# Substitutions in a minibinder against a Bacillota isochorismatase-like protein

The target is an isochorismatase-like domain-containing protein from Bacillota.

Target sequence: MDKNNALNEFVESYYGQLSDLVYKNPVMLSPEETALIIIDAQKCITKEYFIAGFESMGIEVEPLMPILDQLESNTNIALENINKILKNCRKVGIRPIHIRIQSLLSDAKDTGVLHSSAGMYYPPGCTASEFCDEAMPLDNEIVLNKTCSGIVVGTPIDRILRNLGIKNVVVTGFYTDQCVSTSIRDLADLGYKVDMIEDAMAAMSQERHDKALQSIKYIYANCEKTQELIERLEQLN

Starting binder sequence: GERERRERRRRMRELAEESRELFRGGLLDDPELSEDRKAAARALLKFVENAPADPEPEFIRGVYTLLQMIF

Backbone model:
């Protein structure tokens, strides 16, 4: 084994041990103390919406299709995994909480500066803000709308989680390097034990996703894949 | 209202100038930028060069979306 491989293995082992010290185990799955957080699983993240937007702007889509196809593949994998996690959480009594970007005002004047600077306006009733089928809330599940990137700054989620006695949060959704990143970092600073599900989230590119994971995992959150989480959820029966 | 339209026009002018600065800096000649990302960069240049004088908010979103595809 060369020096670079040995150093990489040591670094991975060190961060794994740090995560165990800070977040214990991976995150405990006591259903009454655990919530599933699904961030921004909305129609505006789909290839269809990017294509429709580009066409309405007169932007030729065909040269962009390799990027758009990879985006769709990454997004669909994450959505399929979110659906699996959501169904299993419902089965064992882990409460899902659905977050979406949507303004309160019909003219979207309450849109936060990060979104308005990027031309992102999602007033009530717009199709872009609708939930993806894979992550559709049930009637009595919590839905929180936000007008900024982070769920802690943008919603009353901290008060809600504390009222519910939640100590552990399983985080999924979009985008890994944006709304998800901000939300995980804030939740960790508030003292929640965070479990990020790396293949149940995606970014605009795999590179952005991987960089975000590297900067977040084992410092702010435990990190595991959907299959590992499902196996743990099945043991709660 | 009229204040919001003025601000949007100002913001679009700023985005257009920022985008042109990227091209003056040699973005399309960057050997580390993949061909797919260069296609997005060419789309951005064309879009900025042809931007209407009074753009809708979605035009600003188009610029930011293409920038995220490039970087």
């Amino acid at each position: 084994m060369d020096k670079n491989n040995a150093l990489n293995e040591f670094v991975e082992s060190y961060y794994g041990q740090l995560s165990d010290l800070v977040y214990k185990n991976p995150v405990m799955l006591s259903p009454e103390e655990t919530a599933l957080i699904i961030i921004d699983a909305q129609k505006c993240i789909t290839k269809e919406y990017f294509i429709a937007g580009f066409e309405s702007m007169g932007i030729e889509v065909e040269p962009l299709m390799p990027i758009l196809d990879q985006l769709e593949s990454n997004t669909n994998i994450a959505l399929e995994n979110i659906n699996k996690i959501l169904k299993n959480c419902r089965k064992v009594g882990i409460r899902p909480i659905h977050i979406r970007i949507q303004s309160l005002l019909s003219d979207a004047k309450d849109t936060g500066v990060l979104h308005s600077s990027a031309g992102m306006y999602y007033p009530p009733g717009c199709t872009a803000s609708e939930f993806c089928d894979e992550a559709m809330p049930l009637d009595n599940e919590i839905v929180l709308n936000k007008t900024c990137s982070g769920i802690v700054v943008g919603t009353p989620i901290d008060r809600i989680l504390r009222n519910l006695g939640i100590k552990n949060v399983v985080v999924t959704g979009f985008y890994t390097d944006q709304c998800v990143s901000t939300s995980i970092r804030d939740l960790a600073d508030l003292g929640y034990k965070v479990d990020m599900i790396e293949d149940a989230m995606a970014a605009m590119s795999q590179e952005r996703h991987d960089k975000a994971l590297q900067s977040i995992k084992y410092i702010y959150a435990n990190c595991e894949k959907t299959q590992e989480l499902i196996e743990r959820l099945e043991q709660l029966n | 209202g009229e204040r919001e339209r003025r601000e949007r026009r100002r913001r679009m002018r700023e985005l257009a100038e920022e985008s042109r600065e990227l091209f003056r800096g040699g973005l399309l000649d960057d050997p580390e930028l993949s061909e797919d990302r260069k296609a997005a960069a060419r789309a951005l240049l064309k879009f900025v060069e042809n931007a209407p004088a009074d753009p809708e908010p979605e035009f600003i979103r188009g610029v930011y979306t293409l920038l995220q595809m490039i970087f």

All structures and outcomes described here are computational predictions, and none has been confirmed by experiment.

## The face of helix 3

The starting design serves as the first template, and the first variant makes two substitutions in its helix 3, Glu58Arg and Tyr64Met. Binder Glu58 forms a hydrogen bond with target Ser56, and binder Tyr64 rests against target Ala118. The variant ranks worse and is set aside. It cannot be placed on the target with confidence, so its contacts are unknown. Loss of the hydrogen bond or of the aromatic ring could be responsible, but the two effects cannot be separated.

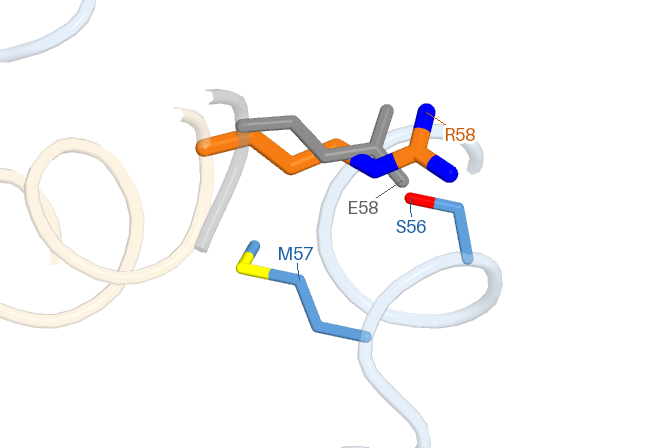
Glu58Arg is shown with the old side chain in gray, the new one in orange, and target Ser56 and Met57 in blue. These views use one predicted model apiece and draw its polar contacts as dashes; the text goes by what most predictions agree on, which may be fewer bonds.

Met69Ile alters a binder residue near the end of helix 3 that lies against target Phe54, Ile67 and Leu68. This variant is expected to be a weaker binder than the template, and no reliable arrangement of the complex emerges. Isoleucine is also hydrophobic, but it is shorter and branches next to the backbone, so it may not reach into this nonpolar patch as the flexible methionine does.

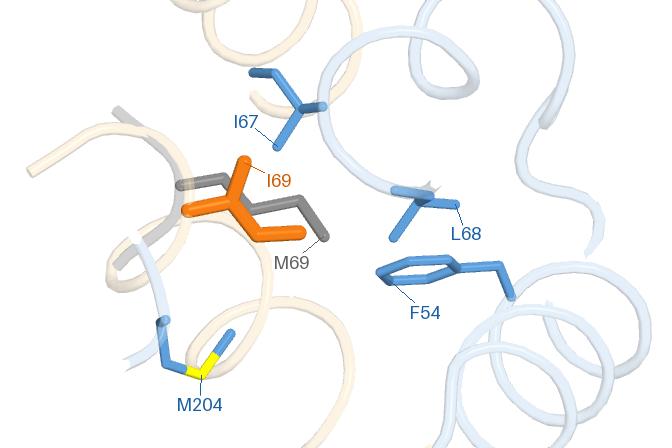
Met69Ile is shown with target Phe54, Ile67, Leu68 and Met204.

Arg61Ile replaces a helix 3 arginine that lies along target loop residues Gly119 and Met120 and shares a backbone hydrogen bond with target Ala118. The substitution is predicted to be damaging, and the binder's position becomes uncertain. A backbone bond needs no particular side chain, so the likelier cause is that a short, branched residue fits this loop less well than a long one with a polar tip.

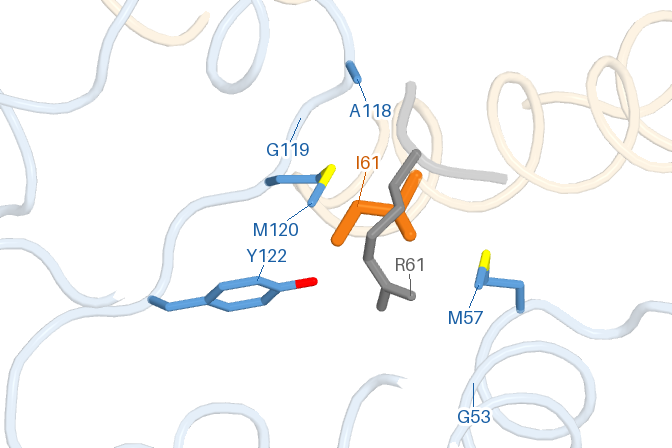
Arg61Ile is shown with target Gly53, Met57, Ala118, Gly119, Met120 and Tyr122.

Tyr64Arg changes only the binder tyrosine that rests on target Ala118. The variant ranks far worse than the template and yields no trustworthy binding geometry. A flat ring probably covers the small, nonpolar alanine better than a flexible, charged chain can. This reading also fits the earlier variant containing Tyr64Met, although that one carries a second substitution.

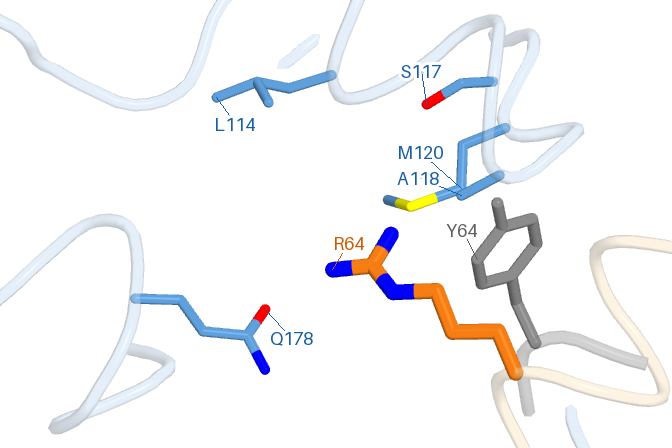
Tyr64Arg is shown with target Leu114, Ser117, Ala118, Met120 and Gln178.

## Helix 1 and the periphery

Glu4Lys reverses the charge of a helix 1 residue that only grazes target Lys109. The result is expected to be a weaker binder, and its placement is too uncertain for contacts to be assigned. The new lysine may repel target Lys109, or it may strain a stretch of the binder that is already crowded with positive charge.

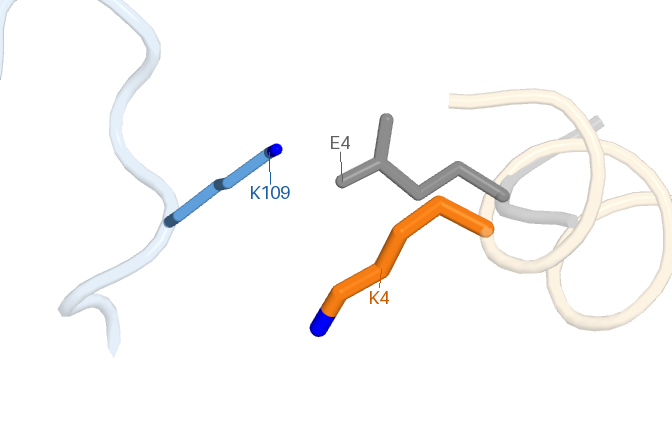
Glu4Lys is shown near target Lys109, with the variant laid onto the pose of the earlier design.

Arg10Glu makes the opposite charge reversal in the same helix, at a binder residue with no lasting contact with the target. The variant ranks better and becomes the template. The glutamate makes no persistent contact either, so any benefit is probably indirect. It may ease repulsion among the surrounding arginines and steady the helix by pairing with those a turn away.

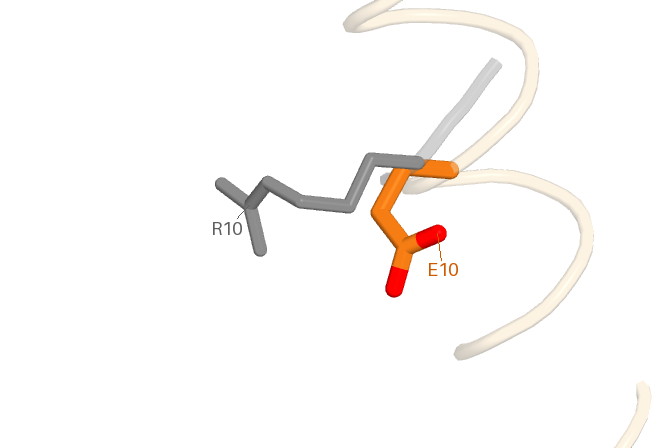
Arg10Glu is shown, with no target residue close enough to be drawn.

On the template that now carries Glu10, Gly25Asn adds a side chain at the end of helix 1, where the glycine does not consistently meet the target. This substitution is predicted to be damaging and is not kept. Asn25 also stays clear of the target. Elsewhere, binder Glu4 gains a salt bridge with target Lys109, while binder Tyr64 loses a contact with target Ser117. Glycine may suit the turn out of the helix, so that replacing it shifts the binder.

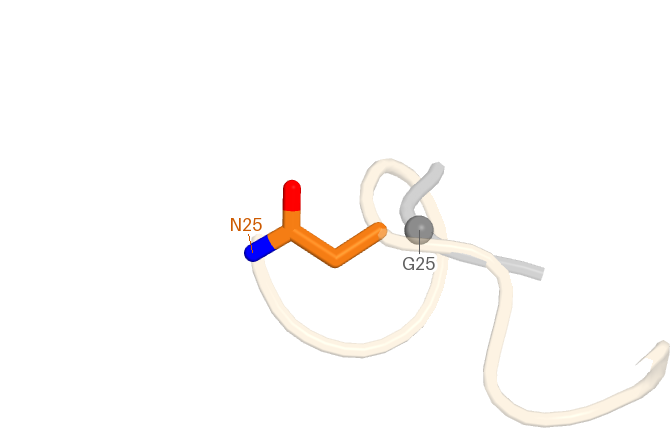
Gly25Asn is shown, with no target residue within drawing range.

## Helix 2 and its flanking loops

Arg37Gln removes the charge from a helix 2 arginine that forms a salt bridge with target Glu207. The variant ranks worse than the template. The salt bridge disappears, and the glutamine merely brushes target Ile67. Being shorter and neutral, it seems unable to replace the pairing with the target's carboxylate.

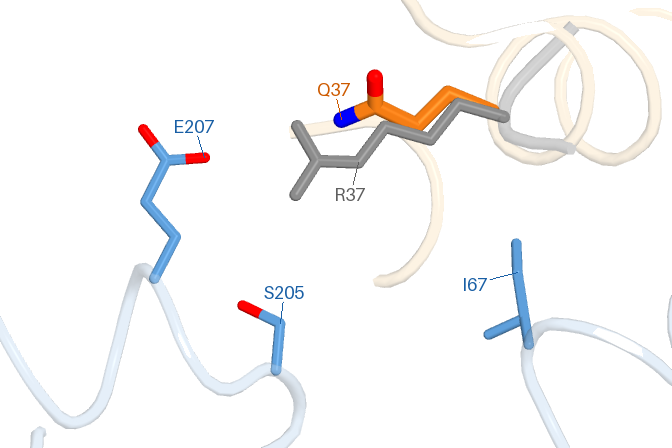
Arg37Gln is shown with target Ile67, Ser205 and Glu207.

Arg37Met exchanges the same partner of target Glu207 for a long, nonpolar side chain. A weaker binder is again expected. The methionine makes only marginal contact with target Ile67, and binder Tyr64 loses its contact with target Ser117. Since neither a polar nor a hydrophobic neutral residue matches arginine, the positive charge is probably what matters here, and Arg37 stays.

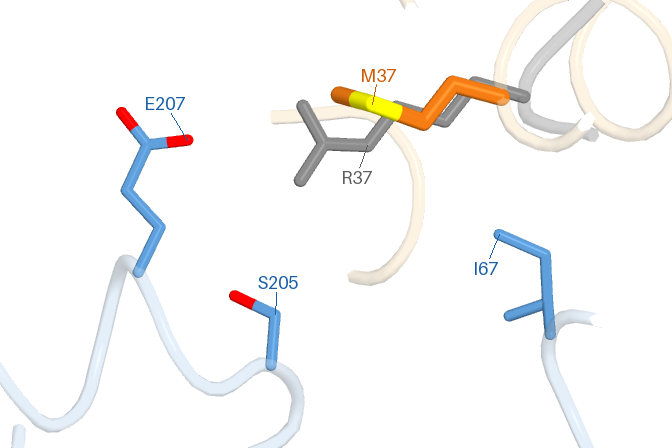
Arg37Met is shown with target Ile67, Ser205 and Glu207.

Phe47Tyr adds a hydroxyl group to a helix 2 ring that sits against target Met57 and Ile59. The variant ranks worse. Tyrosine touches the same two target residues, so the contacts do not explain the difference. One possibility is that the hydroxyl lies in nonpolar surroundings without a hydrogen-bonding partner.

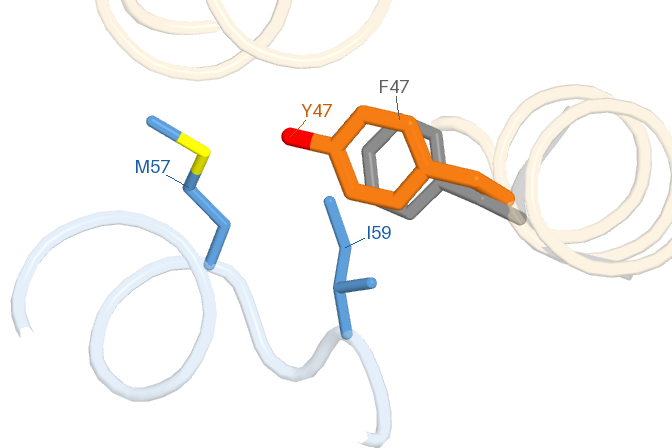
Phe47Tyr is shown with target Met57 and Ile59.

Ser34Thr and Ala51Pro are made together in the binder loops on either side of helix 2, where neither original residue holds a contact with the target. The pair is predicted to be advantageous, and both substitutions join Arg10Glu in the template. Neither new residue engages the target, but contacts shift elsewhere. Binder Phe59 now lies against target Ser56, binder Tyr64 forms a hydrogen bond with the backbone of target Ser117, and binder Asp36 loses contact with target Pro66. Threonine and especially proline restrict the backbone, so stiffer loops may present the helices more favorably. Neither substitution can be credited alone.

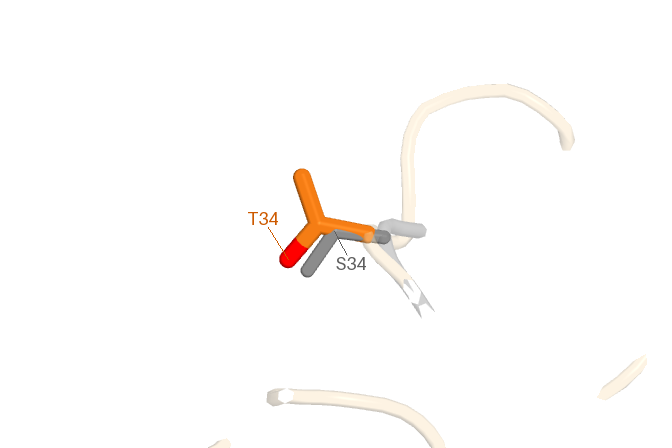
Ser34Thr is shown, with no target residue near enough to appear.

Ala39Leu enlarges a small helix 2 residue that fits against target Pro63. Relative to the new template, the variant is expected to be a much weaker binder. Despite its size, the leucine only skims target Pro63 and Leu64. Binder Phe47 also loses target Met57, binder Phe59 loses target Ser56, and the hydrogen bond from binder Tyr64 to target Ser117 disappears. These scattered losses suggest that alanine permits a close approach and that the extra bulk displaces the binder.

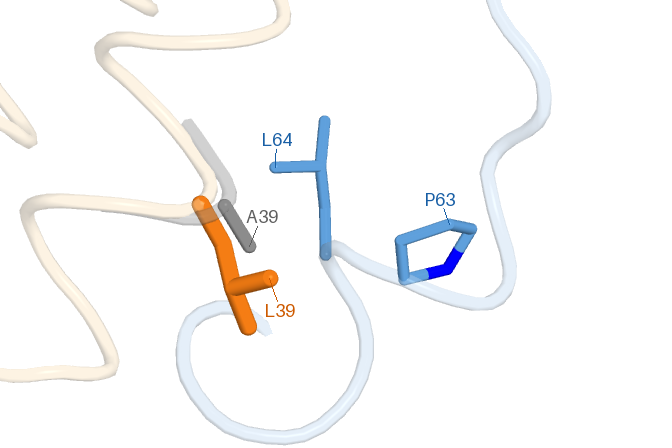
Ala39Leu is shown with target Pro63 and Leu64.

## The surface shared by helices 2 and 3

Phe59Asp puts a small, acidic residue early in helix 3, in place of a ring that contacts target Ser56 and Met57. The variant ranks better, and Asp59 is carried forward in the template. The aspartate has only slight contact with target Met57. Binder Arg11 now settles against target Ser117, while binder Tyr64 gives up both its hydrogen bond and its packing with that residue. The local contacts do not account for the gain. Aspartate often stabilizes the first turn of a helix, and removing the ring may also let the binder sit in a way that brings helix 1 to the target.

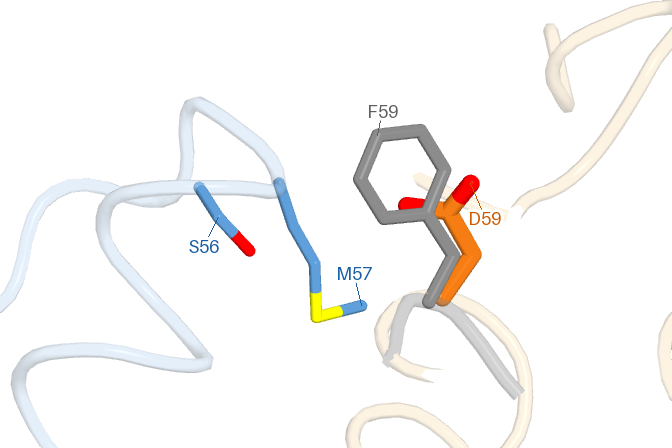
Phe59Asp is shown with target Ser56 and Met57.

Asp36Trp and Phe47Val are combined in helix 2. In the current template, binder Asp36 touches target Ile67, and binder Phe47 touches target Met57. The combination is predicted to be severely damaging. The tryptophan spreads over target Pro66, Ile67 and Gln70, and the valine contacts target Met57 and Ile59, so touching more of the target does not ensure a better design. The large indole may fit awkwardly, or valine may fail to fill the space left by the phenyl ring, and this variant cannot distinguish the two.

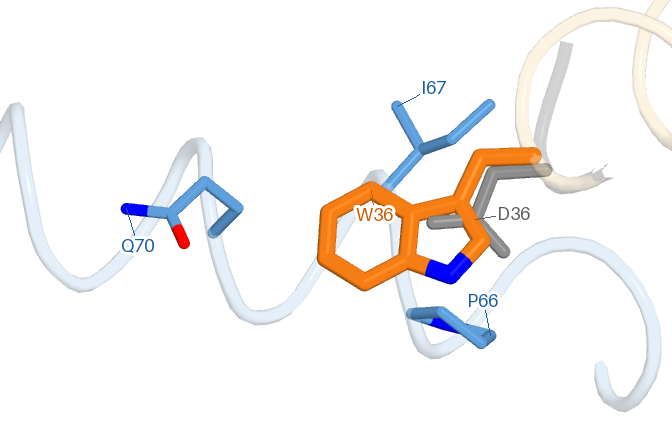
Asp36Trp is shown with target Pro66, Ile67 and Gln70.

Phe47Ala, made alone, removes the binder ring that lies on target Met57. This variant ranks far worse than the template. The alanine contacts target Ile59 instead, and binder Asp59 comes to lie against target Met57, where it is probably a poor replacement for a nonpolar ring. Together with the tyrosine result, this suggests that position 47 needs a large, fully hydrophobic side chain. Loss of the ring could therefore explain the preceding variant as well, which leaves the effect of Asp36Trp unresolved.

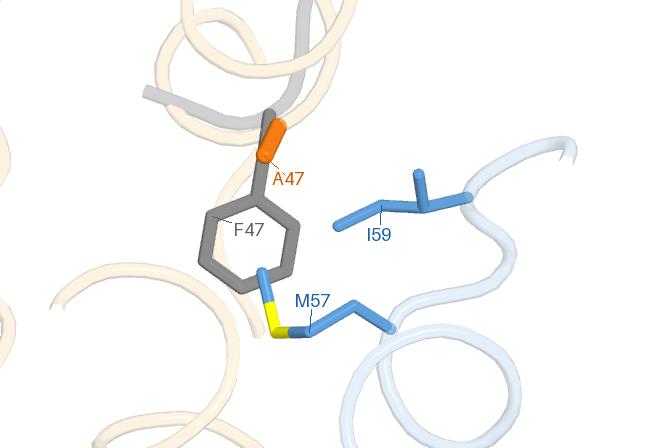
Phe47Ala is shown with target Met57 and Ile59.

Gln68Glu places a negative charge on a helix 3 residue that forms a hydrogen bond with target Gln178 and rests on target Met204. The substitution is predicted to be tolerated, with about the same rank, and the template keeps Gln68. Glutamate preserves both contacts, although binder Arg11 loses its packing against target Ser117. The two side chains have nearly the same shape and both accept hydrogen bonds, which appears to matter more here than charge.

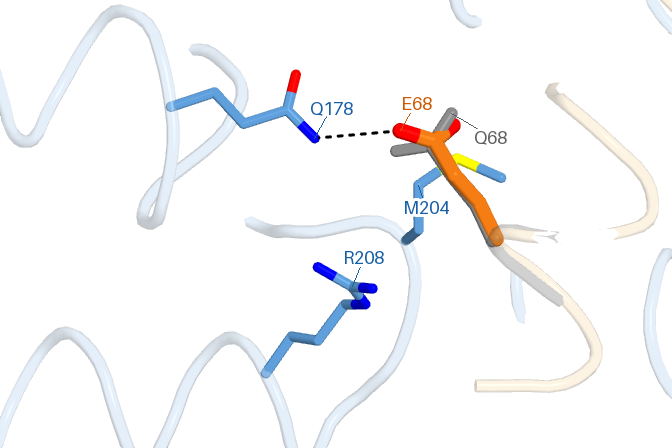
Gln68Glu is shown with target Gln178, Met204 and Arg208.

Gly62Ile introduces a branched side chain in helix 3, where the glycine makes only faint contact with target Phe54 and Met57. A much weaker binder is expected. The isoleucine presses against target Gly53 and Phe54, and binder Tyr64 regains contact with target Ser117. However, binder Arg11 loses that same serine, and binder Leu66 loses target Leu64. The absence of a side chain probably lets helix 3 lie close to the target helix, whereas isoleucine may act as a wedge.

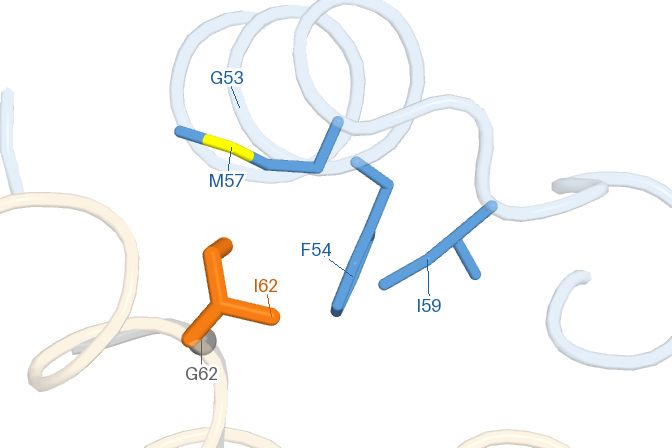
Gly62Ile is shown with target Gly53, Phe54, Met57 and Ile59.

Pro57Thr replaces the binder proline at the start of helix 3, which leans on target Tyr121. The variant ranks about level with the template, which remains unchanged. Threonine makes the same contact, suggesting that a compact side chain is sufficient and that the proline ring is not essential.

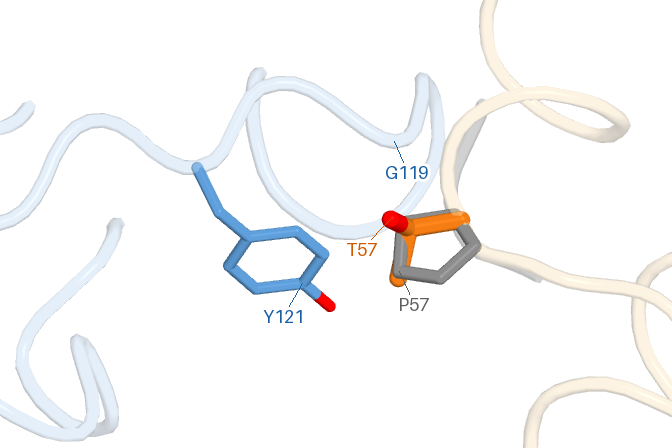
Pro57Thr is shown with target Gly119 and Tyr121.

## The interface as a whole

The best design carries Arg10Glu, Ser34Thr, Ala51Pro and Phe59Asp. It ranks far better than the starting design, and its interface is predicted with confidence.

Final binder sequence: GERERRERRERMRELAEESRELFRGGLLDDPELTEDRKAAARALLKFVENPPADPEPEDIRGVYTLLQMIF

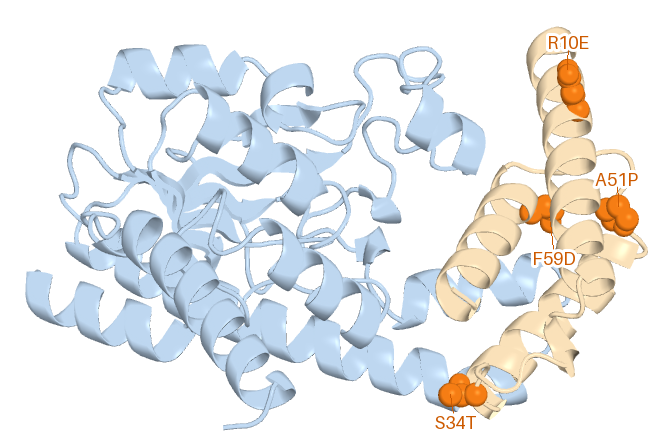
The whole final complex is shown with the target in pale blue, the binder in pale orange, and the side chains that differ from the start as orange spheres.

The predictions favor a binder whose helix 3 covers the target's hydrophobic helical surface. Binder Thr65 meets target Phe50 and Phe54, binder Leu66 meets target Phe54 and Leu64, and binder Met69 reaches target Phe54, Ile67 and Leu68. Of these three positions only 69 is varied, and flexible methionine is preferred there to isoleucine. On the same helix, the predictions favor the ring of Tyr64 against target Ala118. They also favor the long Arg61, which in the final design lies along target Gly119 and Met120 and forms hydrogen bonds with target Tyr49 and the backbone of target Ala118.

From helix 2, the predictions favor a positive charge at position 37 to pair with target Glu207, and a large, nonpolar ring at position 47 against target Met57. Binder Ala39 and Gly62 are best kept small, since the bulkier residue tried at each is predicted to be severely damaging. There is more freedom at binder position 68, where glutamine or glutamate can bond to target Gln178, and at position 57, where proline or threonine can rest on target Tyr121.

The predicted gains come from outside these central contacts: a negative charge within the arginine-rich helix 1, a pair of loop substitutions, and an aspartate in place of a phenylalanine early in helix 3. Peripheral positions are still sensitive, as Glu4Lys and Gly25Asn show. Overall, the predictions favor adjusting the supporting structure while preserving the main aromatic, hydrophobic and charged contacts, and they disfavor added bulk where the two proteins approach closely.